# Reviewing swaps in a nanobody against a bacterial histidine kinase

Target, a bacterial histidine kinase or one domain of it: MKGRLLIVEDEPGIRNLLAQLFRAEGYETDVAVDGEEAIVYLQEAVYDLLLMDVNMPGRTGIEVLRHQDRIGRRVRTILMTALGEKEAMEEAKRLGVVAFFGKPFDIFELKKEVTVQISHDVSG

Starting nanobody: QLQLVESGGGLVQPGGSLRLSCAASGFTFSTLSIAWVRQPHGKGLEYIATISDDGRDTYYSDSVKGRFTISRDNAKNTLYLQMNSLKPEDTAMYYCARLKISSDGVKVYKGQGTQVTVSS

The predicted pose of the binder on its target:
């Protein structure tokens, strides 16, 4: 098994495409539709990597990360964002974000980054 | 100025084979990951196969795995889909496409398509 991923994305087309691709690559993959559902999954299981949209209704991706930091359960995260400000990116890095993908992006570039991050996690 | 032109579709009996081609122009093909997607009449797009820019990574949906093979020839700026053991449910318009994740969904940059019809 290559690793365990949580994908957090409110747009069904994106969520379904990402889940299909990472499951086909051999990752154990759960999906959450919003930040509240993401927090529930993160309480119930350990994930090697979180793939999360920042811009979601209700609890945003950054708010999920802040919550996890407050309870001492940071998780390595790739953020999918439309456009990042320097200060927001610096906060995200402090909260455990290891890579950023500004929308729009090519899905194969995200797949390559997941491979890198899972390999780094195993070696460390 | 990406242009993608699909060809090779047609009418075929169940169990038959077809080879689809996608000619690419107006960009540097060898730097792009490309996919085949299909759209059955009156239905949404189904993502069926993808291939990385250097051809070393491929992915297939469960519906076509083992029957379809994606490949590319970067010297000819051409993408291929070899379709074997065709079934009536493979009937669809087939497109080669770039897929991008955007703020409001998956963006599909595709050509005009080539029709595949699998029928007795």
């Amino acid at each position: 098994m290559k690793g365990r991923l949580l994908i957090v994305e409110d747009e069904p087309g994106i969520r379904n495409l990402l889940a299909q691709l990472f499951r086909a690559e051999g990752y154990e993959t759960d999906v959450a539709v919003d930040g509240e559902e993401a927090i529930v999954y993160l309480q119930e299981a350990v994930y090697d990597l979180l793939l999360m949209d920042v811009n979601m209704p209700g609890r945003t991706g950054i708010e999920v990360l802040r919550h996890q930091d407050r309870i001492g359960r940071r998780v390595r995260t790739i953020l999918m964002t439309a456009l990042g400000e320097k200060e927001a990116m610096e906060e995200a890095k402090r909260l455990g974000v290891v890579a950023f993908f500004g929308k729009p992006f090519d899905i194969f570039e995200l797949k390559k980054e997941v491979t890198v991050q899972i390999s780094h996690d195993v070696s460390g | 100025q990406l242009q993608l032109v699909e060809s090779g579709g047609g009418l075929v009996q169940p169990g038959g084979s077809l080879r689809l081609s996608c000619a690419a122009s107006g960009f540097t093909f060898s730097t792009l990951s490309i996919a085949w997607v299909r759209q059955p009449h009156g239905k949404g797009l189904e993502y069926i196969a993808t291939i990385s820019d250097d051809g070393r990574d491929t992915y297939y949906s469960d519906s076509v795995k083992g029957r379809f093979t994606i490949s590319r020839d970067n010297a000819k700026n051409t993408l291929y889909l070899q379709m074997n053991s065709l079934k009536p449910e493979d009937t669809a318009m087939y497109y080669c496409a770039r897929l991008k994740i955007s703020s409001d969904g998956v963006k599909v940059y595709k050509g005009q398509g080539t029709q595949v019809t699998v029928s007795s």

The site combines target helices bearing I14, L17, E25, I107, F108 and K111 with a loop running from K103 to D106. At the start, binder I101 lies against target I14, F105 and I107, while binder S33, T50 and S52 meet target F108. Binder D57 and R98 form salt bridges with target K111 and D106, respectively.

All complexes here are modeled, and all outcomes are predicted rather than measured. Numbering is sequential along each chain, not by an antibody scheme.

## S102->G and V106->I

Binder S102 grazes target I14, K103 and P104, and binder V106 rests on target I14 and L17. Swapping both is predicted to be advantageous, and this mutant becomes the running best.

Glycine keeps the same light contacts, and isoleucine rests on target L17. Binder S33 gains a hydrogen bond to target D106, and binder D57 reaches target F108, although the R98 salt bridge and binder Y47's contact with target L17 go. The binder may settle differently, but neither swap can be credited alone.

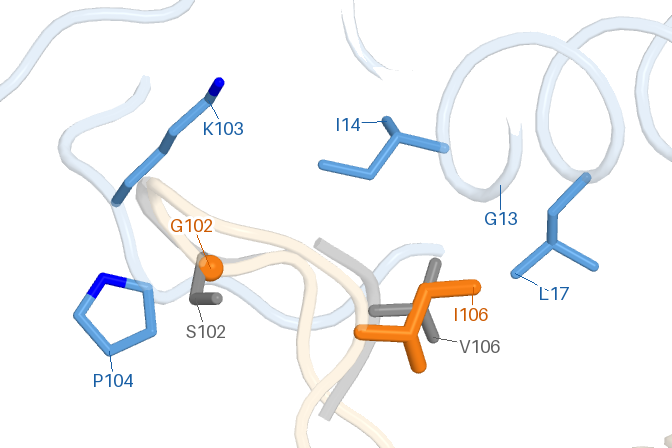
V106->I and S102->G, with old side chains in gray, new ones in orange, and target G13, I14, L17, K103 and P104 in blue. Throughout, dashed lines are the polar contacts of just the one model drawn; the text counts only contacts that most of the models share.

## D57->Q and I101->L

Binder D57 touches target F108 and pairs with K111, while binder I101 adds to its nonpolar contacts a backbone hydrogen bond with target F105. This mutant is predicted to be damaging and is dropped.

Glutamine reduces the K111 salt bridge to a hydrogen bond, and leucine keeps the old contacts while reaching target L18. The R98 salt bridge returns, but binder Y59 loses a hydrogen bond to target Q20. Either the lost charge or leucine's shape could be responsible.

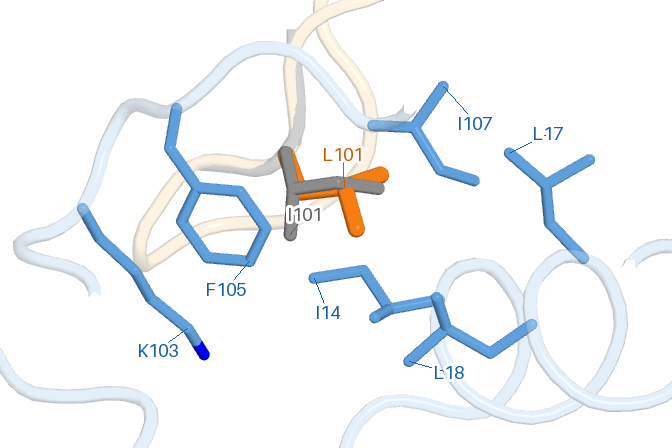
I101->L with target I14, L17, L18, K103, F105 and I107.

## L99->Q

Binder L99 only brushes target D106. Glutamine here is predicted to be severely damaging, so leucine stays.

The mutant has no reliable modeled placement on the target. Leucine may support the binder's own loop in a way a polar side chain cannot.

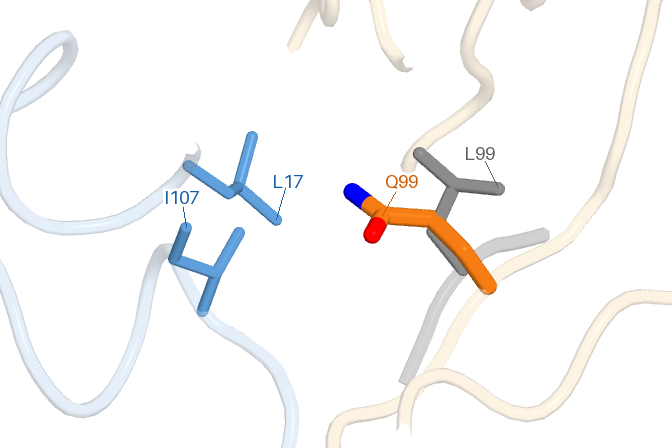
L99->Q with target L17 and I107.

## S33->T and L99->Y

Binder S33 hydrogen-bonds to target D106 and lies against F108, while binder L99 skims target D106. Together the swaps are predicted to be severely damaging, and neither is kept.

Again, no dependable complex emerges. Added bulk may crowd either position, though both mutants lacking L99 fare badly, which suggests that leucine itself matters.

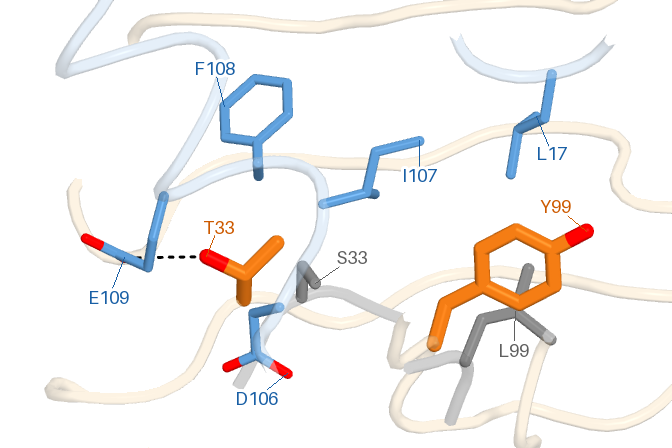
S33->T and L99->Y with target L17, D106, I107, F108 and E109.

## I34->M and K100->L

Binder I34 has no lasting target contact, and binder K100 lies on target P104 and F105. The pair is predicted to be advantageous and joins the running best.

Methionine also stays off the target, while leucine covers target P104 and D106. A salt bridge from binder D53 to target K112 is lost. A nonpolar side chain plausibly suits the proline ring better than lysine, though methionine may contribute indirectly.

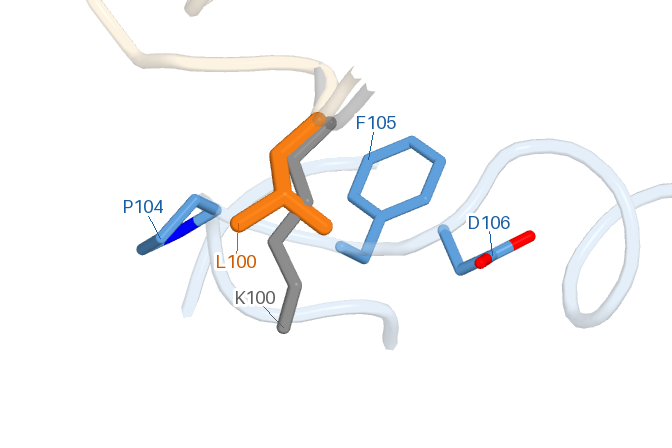
K100->L with target P104, F105 and D106.

## L100->I

Binder L100 sits against target P104 and D106. Its isomer is predicted to be damaging, and the running best stands.

Isoleucine keeps both contacts and adds target F105, so the contacts do not explain the result. Branching next to the backbone may suit this loop less well.

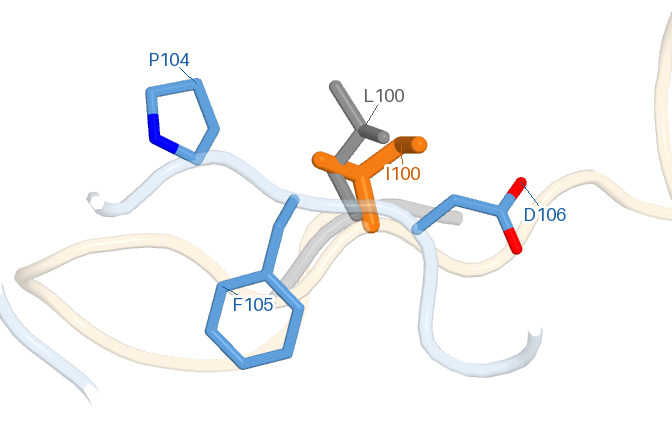
L100->I with target P104, F105 and D106.

## S52->M

Binder S52 lies against target F108. The swap is predicted to be severely damaging and is discarded.

Methionine touches target F108 and K112, but binder D57 loses target F108, and binder Y59 loses target L21 and A24. The longer side chain probably pushes its neighbors off the surface.

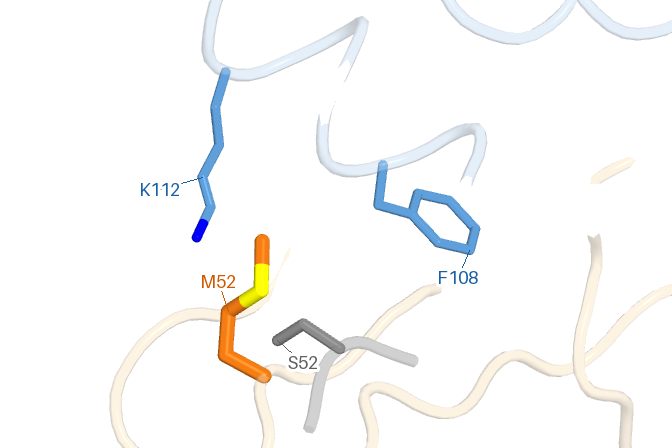
S52->M with target F108 and K112.

## R56->S and I106->V

Binder R56 makes no consistent target contact, while binder I106 now spans target G13, I14 and L17. This mutant is predicted to be tolerated, with essentially no change, and is not carried forward.

Serine stays clear of the target, and valine keeps I14 and L17 but loses G13. Both swaps may matter little here, or their effects may cancel.

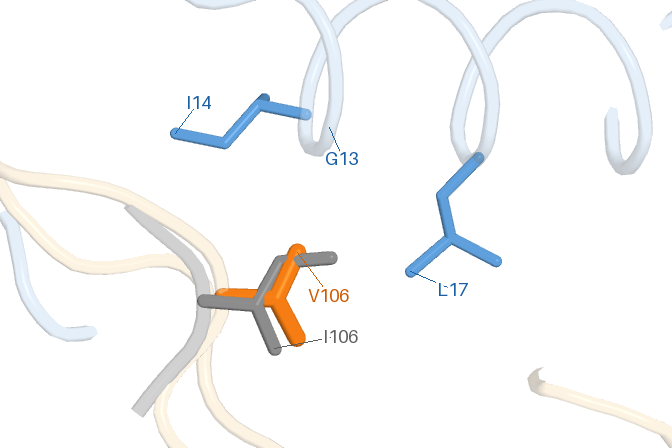
I106->V with target G13, I14 and L17.

## I51->W and K107->Q

Binder I51 grazes target F108, and binder K107 has no stable partner on the target. The combination is predicted to be damaging, leaving the running best unchanged.

Tryptophan makes no lasting contact, and glutamine brushes target P104. Binder D53 regains its salt bridge, but binder S52 and D57 leave target F108, and binder S33 loses its bond to target D106. The bulky tryptophan may distort that side of the binder.

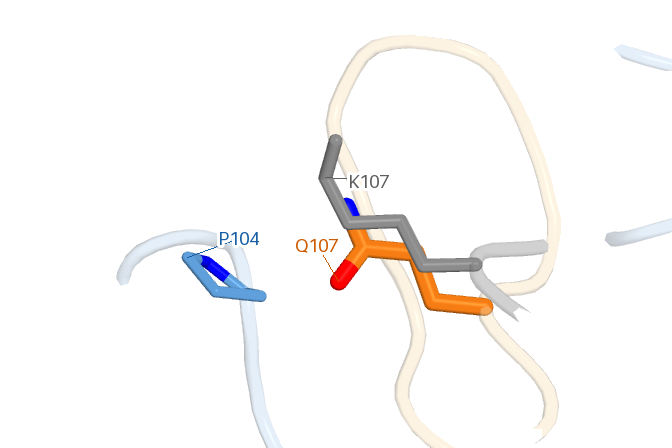
K107->Q with target P104.

## T58->S

Binder T58 lightly touches target E25 and F108. Removing its methyl group is predicted to be advantageous, and S58 enters the running best.

Serine has no steady contact with the target, so the interface offers no direct explanation. It may help neighboring binder D57 and Y59 sit more comfortably.

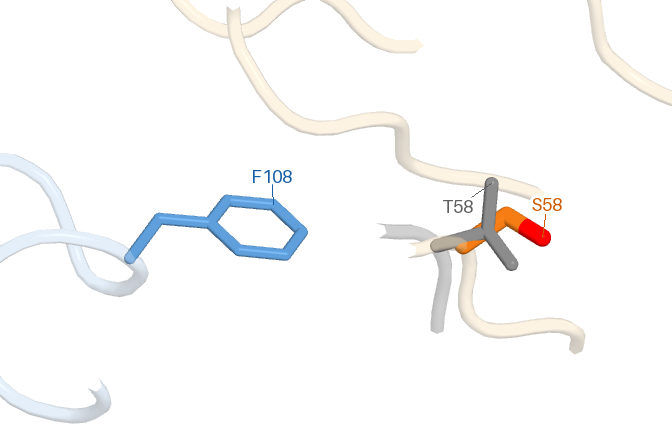
T58->S with target F108.

## I101->V

Binder I101 nestles among target I14, F105 and I107. Shortening it is predicted to be damaging, so isoleucine remains.

Valine keeps target I14, F105 and the backbone hydrogen bond but no longer reaches target I107. The R98 salt bridge, present again in the running best, also goes. Valine probably underfills this hydrophobic patch.

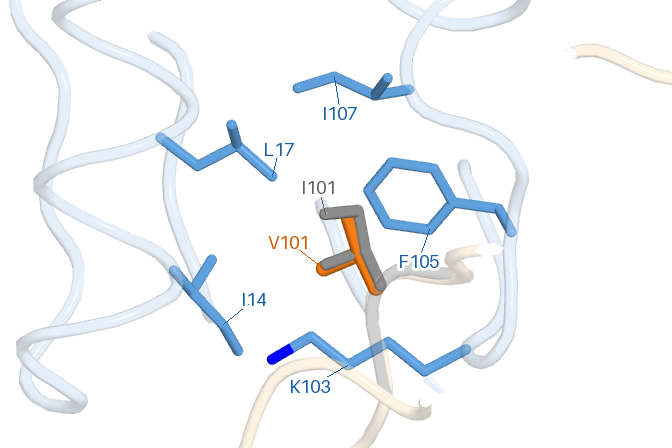
I101->V with target I14, L17, K103, F105 and I107.

## L100->I and G102->D

Binder L100 now covers target P104, F105 and D106, and binder G102 skims target I14, K103 and P104. These swaps are predicted to be severely damaging and are left behind.

Each new side chain rests only on target P104. Since L100->I alone costs less in an earlier background, aspartate probably adds harm, perhaps by placing charge against a nonpolar surface or restricting the loop.

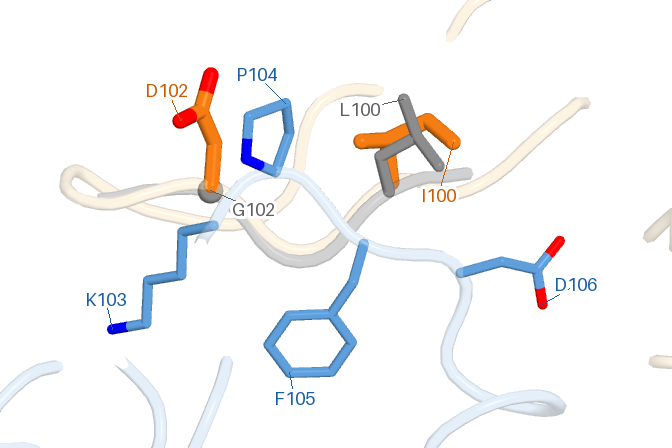
L100->I and G102->D with target K103, P104, F105 and D106.

## K107->L

Binder K107 now makes glancing contact with target P104. Leucine is predicted to be advantageous, and the mutant takes over as the running best.

The new side chain settles onto target P104, and binder Y59 gains contact with target K111. Better nonpolar cover for the proline is the likely benefit.

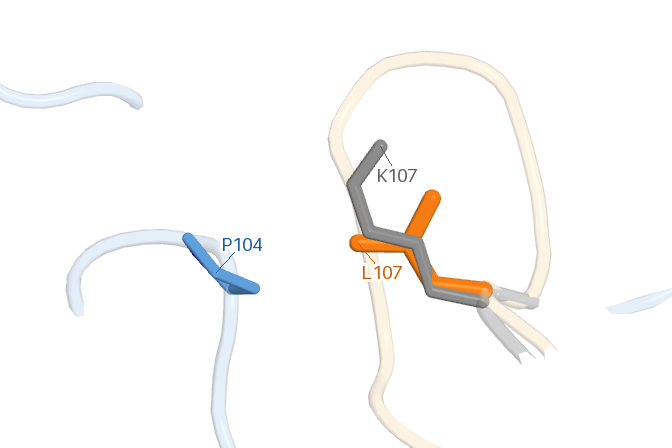
K107->L with target P104.

## I106->V

Binder I106 lies along target G13, I14 and L17. Made alone in this background, the swap is predicted to be severely damaging, and isoleucine is retained.

Valine again loses target G13. Binder L107 also leaves target P104, and binder Y59 loses its hydrogen bond to target E25, although binder D57 escapes that glutamate's like charge. Losing G13 is tolerated alongside R56->S, so either that swap compensates or the present interface depends more on isoleucine.

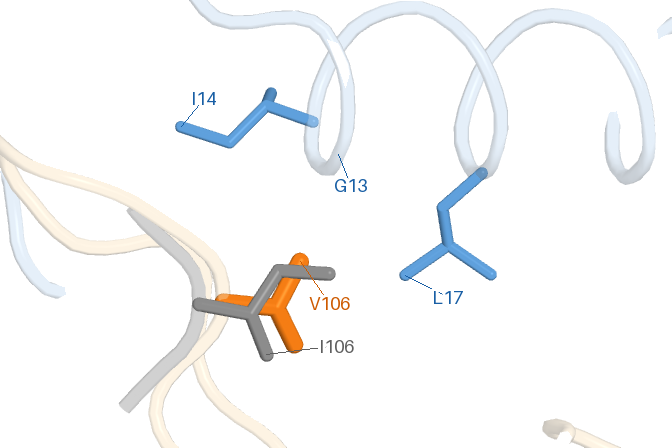
I106->V with target G13, I14 and L17.

## D57->F and I106->P

Binder D57 pairs with target K111 close to the negative E25, and binder I106 touches target G13, I14 and L17. The mutant is predicted to be damaging and is not adopted.

Phenylalanine leans on target K111 without a salt bridge, proline keeps isoleucine's contacts, and binder L99 gains target L17. The lost charge pair or proline's backbone constraint could account for the decline.

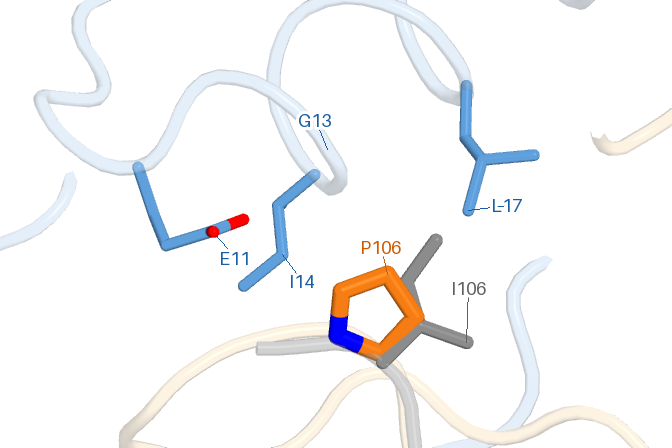
I106->P with target E11, G13, I14 and L17.

## The design with I34->M, T58->S, K100->L, S102->G, V106->I and K107->L

The overall best is the mutant that adds K107->L. Its accumulated swaps are predicted to be strongly advantageous over the start, and its interface is modeled with confidence.

Final nanobody: QLQLVESGGGLVQPGGSLRLSCAASGFTFSTLSMAWVRQPHGKGLEYIATISDDGRDSYYSDSVKGRFTISRDNAKNTLYLQMNSLKPEDTAMYYCARLLIGSDGILVYKGQGTQVTVSS

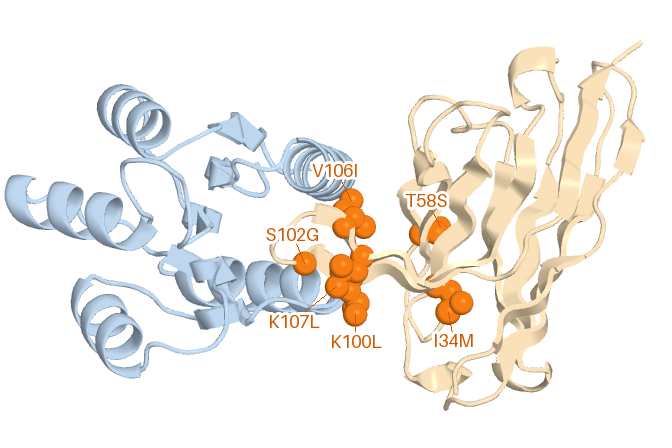
The final complex, with the target in pale blue, the binder in pale orange and side chains changed from the start as orange spheres.

## What this target wants from a binder

The predictions favor closely fitted aliphatic side chains: binder L100 and L107 over target P104, binder I101 against target I14, F105 and I107, and binder I106 along target G13, I14 and L17. Binder I101 also bonds to the backbone of target F105. Shape matters, since even L100->I, I101->V and I106->V are each predicted to be damaging alone.

Around target F108, the favored design keeps small binder residues at S33, T50 and S52, with aromatic Y59 reaching across to target L21, A24 and E25. Binder S33 and R98 supply polar partners for target D106, and acidic binder D57 meets target K111.

The predictions also favor keeping binder S58, L99 and G102, despite their scant contact. They argue against bulk at binder position 52 and, less certainly because the swaps come in pairs, against tryptophan at 51, aspartate at 102, proline at 106 or losing the charge at 57.